User: Here is the target, a DUF3617 family protein from Gammaproteobacteria: MTRFRTIIAMSILCASAAQAEGIPVEPGLWEMTSTMTMPMLPQPRVTTVTECMQKSEISMDEFNTSEMDPACSFSTAEVDGNTLKWSFDCPVEGGTSHGEWEAVSEGDSVSGSGLITMSFQGQTMEMKMSWEGKRIGACP
And the starting design, a 67-residue minibinder: NPRKEFADFLKTLPDAVSYLQEPAIKIYDEDVKNGMDEKDAYIAFKKIVKVYEPNYSMMMSFFMPNQ
How does it sit?

Reply: Binder helix 3 lies across a sheet rich in methionines and aromatic residues, with M58, M59, F62 and F63 against a patch including target W86, W101 and W131. Helix 2 reaches target M40, L41 and R45. All structures and substitution effects here are computed rather than measured.

User: Trial 1 makes A24→G in helix 2, with K47→S and I48→L in helix 3. What happens?

Reply: These are predicted to strengthen binding, giving the current lead. Position 47 trades target F120 for V92. L48 keeps target M38 and exchanges P39, M40 and M125 for M118 and M127, so leucine's shape may suit these methionines. Position 24 makes no steady contact either way. No substitution can be credited alone.

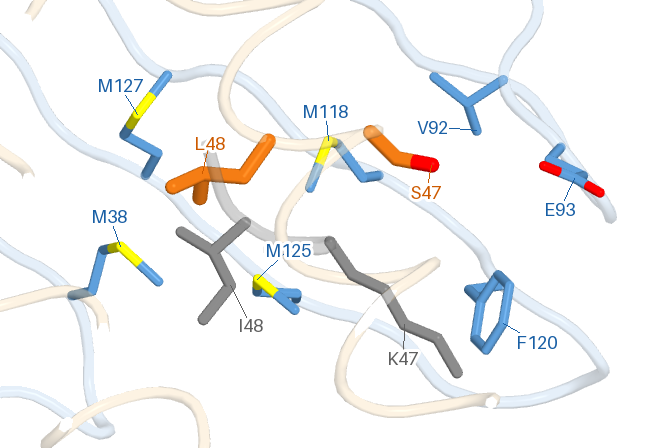
Binder I48→L and K47→S near target V92, M118 and M127, with old side chains gray, new ones orange and target residues blue. The close-ups each come from a single predicted structure, whose polar contacts are dashed; the text goes by what most predictions agree on, which may be fewer bonds.

User: And trial 2, with D40→K, Y52→G and F63→Y in helix 3?

Reply: Binding is predicted to weaken greatly, so the current lead stays. Binder D40 touched target F120, Y52 met target M36, M127 and M129, and F63 reached target W131. The variant cannot be placed reliably, though glycine plausibly leaves a cavity and loosens the helix.

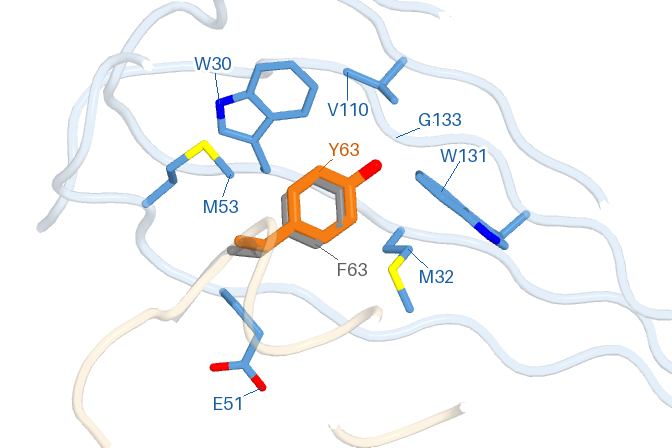
Binder F63→Y with target W30, M32 and W131.

User: What about M58→K and S61→F, in the same helix, for trial 3?

Reply: The pair is predicted to weaken binding sharply and is dropped. Both original residues touched target F63, and M58 also met target M60, F74 and W86. The new arrangement is uncertain, but burying lysine's charge there would probably be costly.

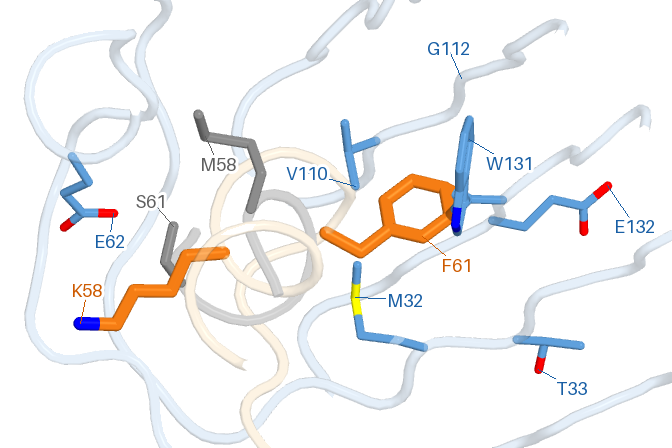
Binder M58→K and S61→F with target M32, E62 and W131.

User: Trial 4 pairs I27→T in helix 2 with F45→L in helix 3. The result?

Reply: They are predicted to strengthen binding greatly and join the current lead. Before, I27 only grazed target L41 and F45 had no steady partner. Now both positions rest against target M40. The binder shifts, bringing Y19 to target L41 and L48 to target P39 and M125. The smaller side chains may together let this target loop settle closer.

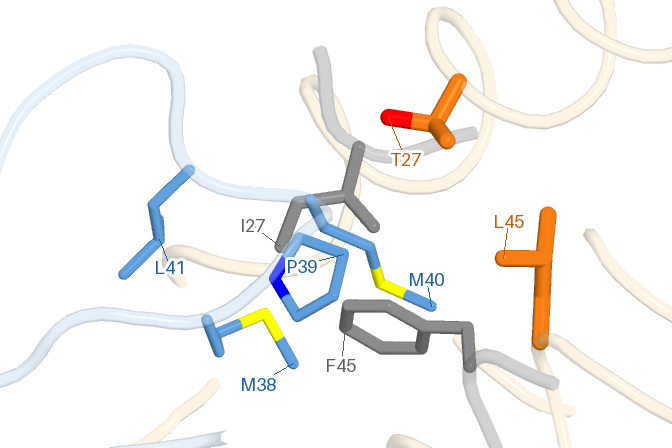
Binder I27→T and F45→L beside target P39, M40 and L41.

User: How does trial 5 fare, with Y56→F and M58→R in helix 3?

Reply: Predicted binding is much weaker, and neither is kept. Position 56 retains target M36 but loses M129. R58 leaves target W86 and W101, touching target M68 and hydrogen bonding to the backbone of target F63. Binder N55 also loses its hydrogen bond to target W101. Arginine's charge may suit the aromatic pocket poorly.

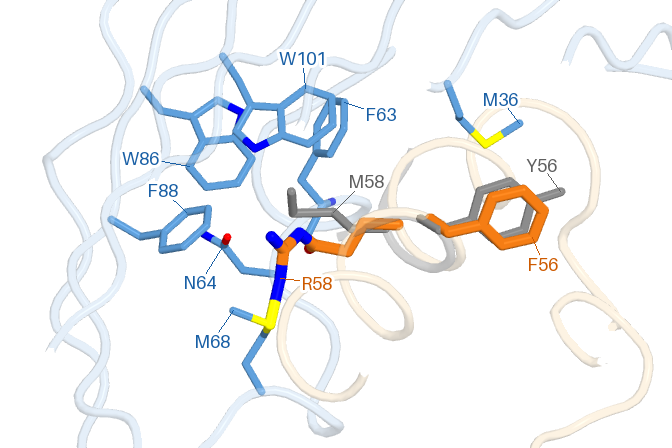
Binder M58→R and Y56→F among target M36, F63 and W86.

User: Trial 6 makes N55→M and M58→I, a helical turn apart. What follows?

Reply: These are predicted to weaken binding greatly, leaving the current lead unchanged. M55 reaches target M68 and W86 but gives up the hydrogen bond to target W101, a ring that binder I58 also leaves. Added hydrophobic contact apparently cannot offset those losses.

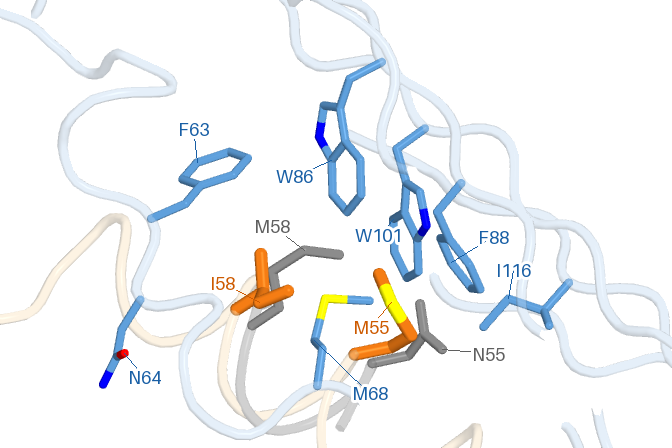
Binder N55→M and M58→I among target M68, W86 and W101.

User: And trial 7, with F63→Y ending helix 3 and Q67→R in the tail?

Reply: Predicted binding is about the same, so neither carries forward. Y63 keeps target M32 but moves from the pocket around target W30 and W131 toward V49 and E51. Position 67, previously unengaged, forms a salt bridge with target E51, without evident net benefit.

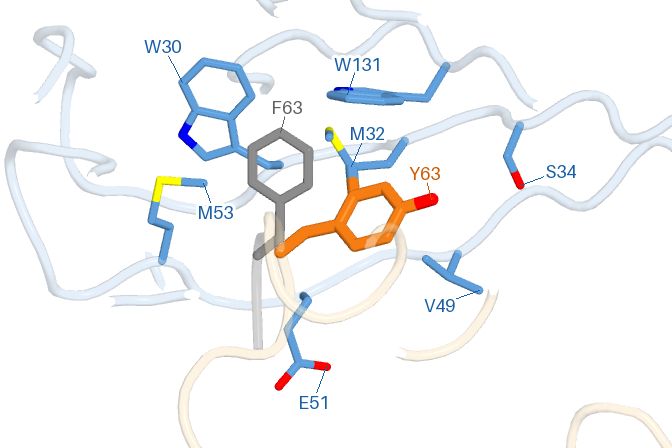
Binder F63→Y near target M32, V49 and E51.

User: What does trial 8 do, with T27→R in helix 2 and M59→N in helix 3?

Reply: It is predicted to weaken binding and is set aside. R27 keeps target M40 and adds a hydrogen bond to the backbone of target P39. N59 retains target W101 and W131 but loses S34, M36 and M129. Short, polar asparagine probably fills that space less well.

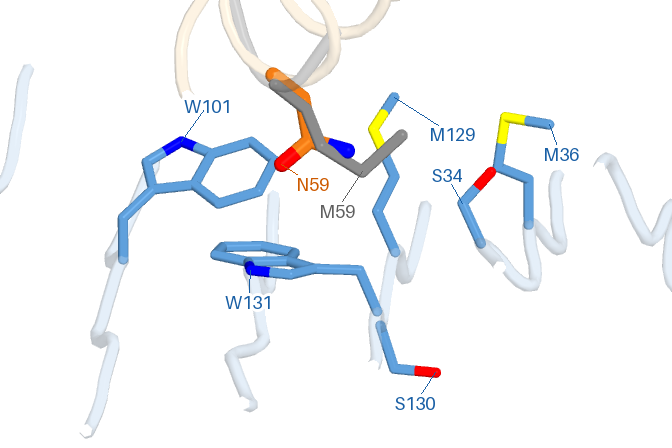
Binder M59→N among target M36, W101, M129 and W131.

User: Trial 9 combines Y19→Q in helix 2, F62→Q in helix 3 and Q67→K in the tail. The outcome?

Reply: Binding is predicted to weaken sharply, and the current lead stands. Q19 keeps target R45 but loses L41. Q62 holds target I58 while losing target F63, A103 and W131, and K67 merely brushes target K55. Removing both rings likely sacrifices hydrophobic packing.

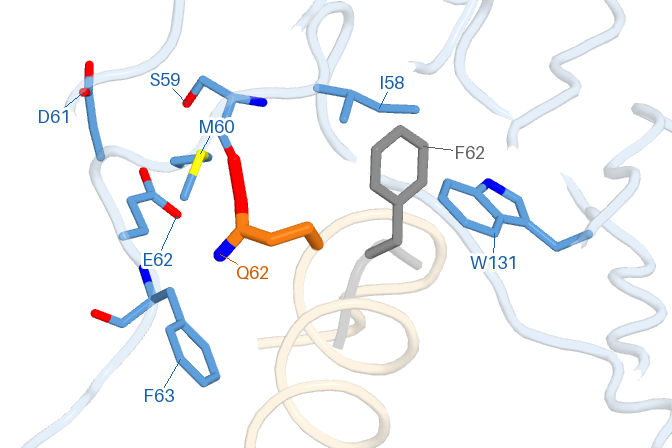
Binder F62→Q beside target I58, F63 and W131.

User: What about trial 10, with Y19→Q plus I43→Y and N55→D in helix 3?

Reply: This set is predicted to weaken binding greatly and is discarded. Y19 lay against target L41 and R45, I43 against target E93 and F120, and N55 hydrogen bonded to target W101. No dependable placement emerges to explain the result, although aspartate would bring charge into a nonpolar pocket.

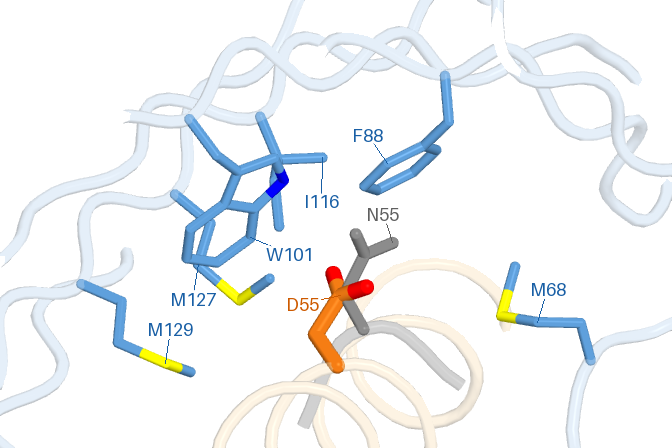
Binder N55→D with target F88, W101 and I116.

User: Trial 11 makes D40→E and F63→Y, at opposite ends of helix 3. What happens?

Reply: Predicted binding is essentially unchanged, and the current lead remains. E40 touches target Q121 but loses aspartate's hydrogen bond to it and the contact with target F120. Y63 keeps only target M32 and W131, suggesting the rest of that pocket need not be filled.

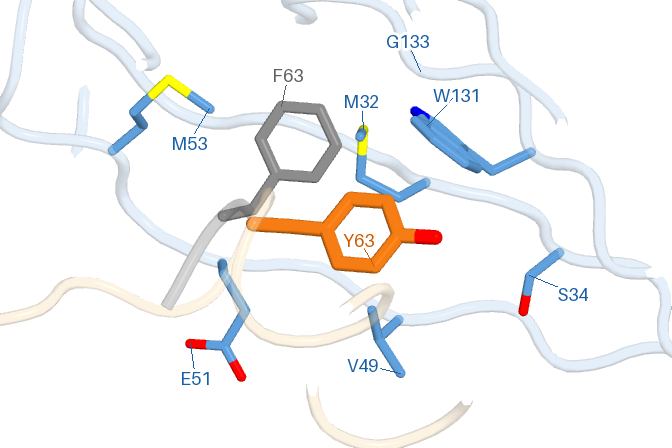
Binder F63→Y near target M32, M53 and W131.

User: And D40→L with Y56→F, in trial 12?

Reply: A large weakening of binding is predicted, so both are dropped. L40 keeps target F120 but cannot hydrogen bond to target Q121, and F56 again loses target M129. Either the carboxylate or the tyrosine hydroxyl could matter, though these modest contact changes hardly explain the size of the effect.

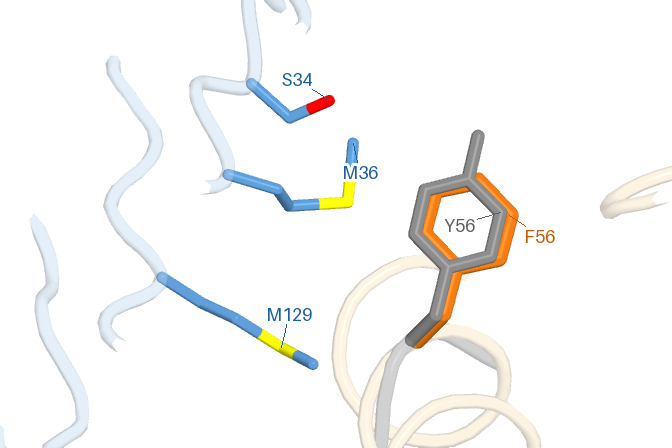
Binder Y56→F beside target S34, M36 and M129.

User: Trial 13 makes A44→G and F63→I in helix 3. How does it fare?

Reply: The pair is predicted to strengthen binding and enters the current lead. G44 only skims target F120, where alanine was seated. I63 keeps target M32 and W131 while releasing the rest of phenylalanine's pocket. Binder P54 gains target F88 and C90, and M58 gains target F74. Reduced bulk may let the middle of the helix fit more snugly.

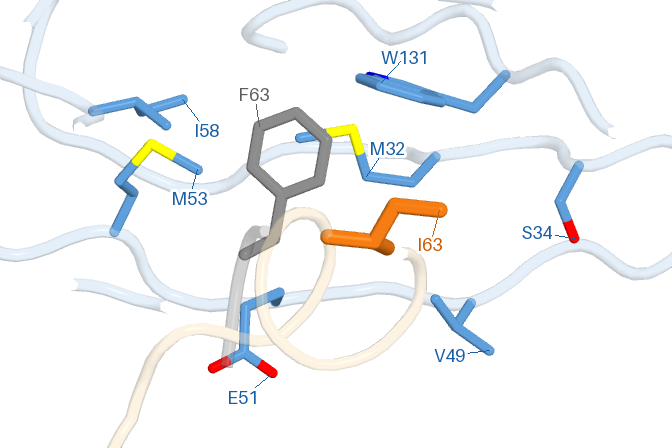
Binder F63→I near target M32, I58 and W131.

User: What of trial 14, with L20→M in helix 2 and L48→M in helix 3?

Reply: They are predicted to weaken binding and are not kept. M20 adds target M38 and M40 to L41, while M48 keeps leucine's partners. Binder P54 loses target M68, but the contacts offer no clear explanation.

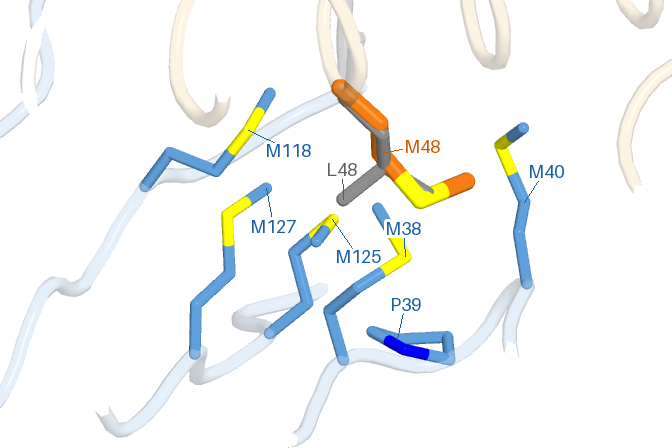
Binder L48→M among target P39, M118, M125 and M127.

User: Trial 15 makes Y56→M and S61→Q in helix 3, with N66→H in the tail. The result?

Reply: Weaker binding is predicted, so the current lead holds. M56 loses target M36. Q61 keeps the hydrogen bond to the backbone of target N64 but leaves target F63. H66 lacks asparagine's hydrogen bonds to target E51 and the C52 backbone, perhaps loosening the tail.

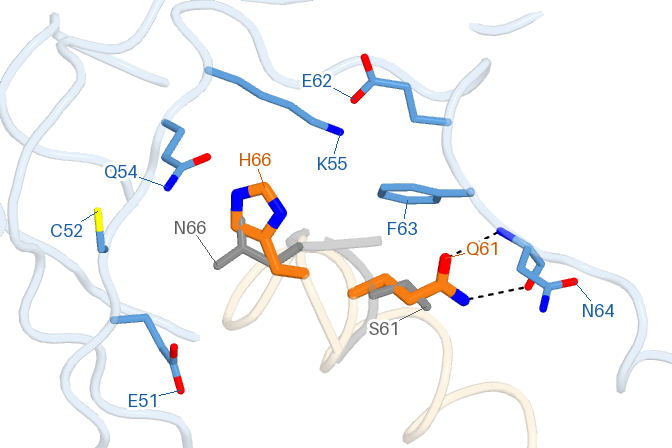
Binder S61→Q and N66→H near target E51, C52 and N64.

User: And trial 16, with L20→Y in helix 2 and I43→T in helix 3?

Reply: These are predicted to weaken binding greatly, and neither is retained. Y20 spreads beyond target L41 onto M36, M38 and M40, while T43 keeps target F120 but loses E93. Binder D40, N55 and N66 lose hydrogen bonds to target Q121, W101 and E51, respectively, suggesting a disturbed fit along the interface.

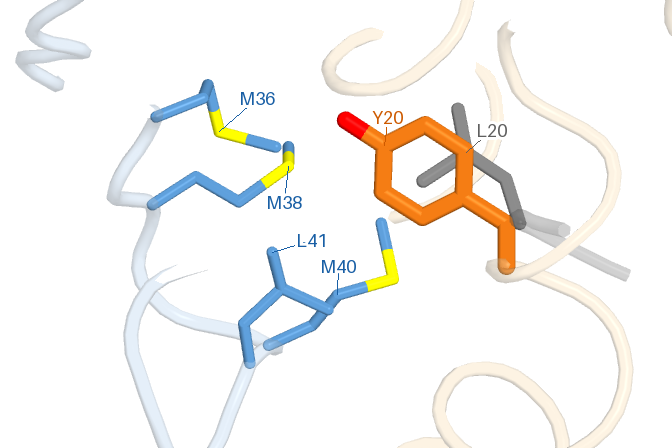
Binder L20→Y beside target M36, M38, M40 and L41.

User: Which design is best overall?

Reply: The one from trial 13: NPRKEFADFLKTLPDAVSYLQEPGIKTYDEDVKNGMDEKDAYIGLKSLVKVYEPNYSMMMSFIMPNQ
It carries A24→G, I27→T, A44→G, F45→L, K47→S, I48→L and F63→I, and is predicted to bind far more strongly than the start.

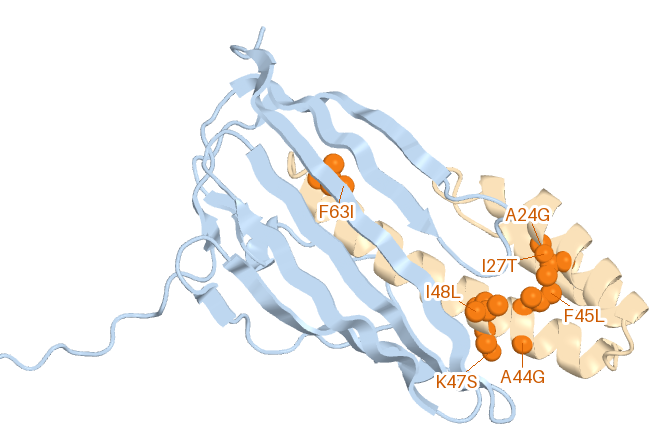
The final complex, with the target pale blue, the binder pale orange and side chains that differ from the start as orange spheres.

User: What does this target want from a binder?

Reply: The predictions favor a long hydrophobic helical face. Binder L48, V51, Y52 and Y56 cover the target's methionines, while M58, M59 and F62 fill its aromatic patch. Binder Y19 and L20 meet the loop at target L41, with compact T27 and L45 against target M40. Short polar side chains at binder 40, 55, 61 and 66 supply hydrogen bonds. Smaller residues at binder 44, 47 and 63 accompany predicted gains, although 63 also tolerates tyrosine.

The predictions disfavor charge at binder 55 or 58, polar replacements at 59 or 62, extra bulk at 20, and losing tyrosine at 19, 52 or 56. Because the substitutions come in groups, each preference for a single position remains an inference.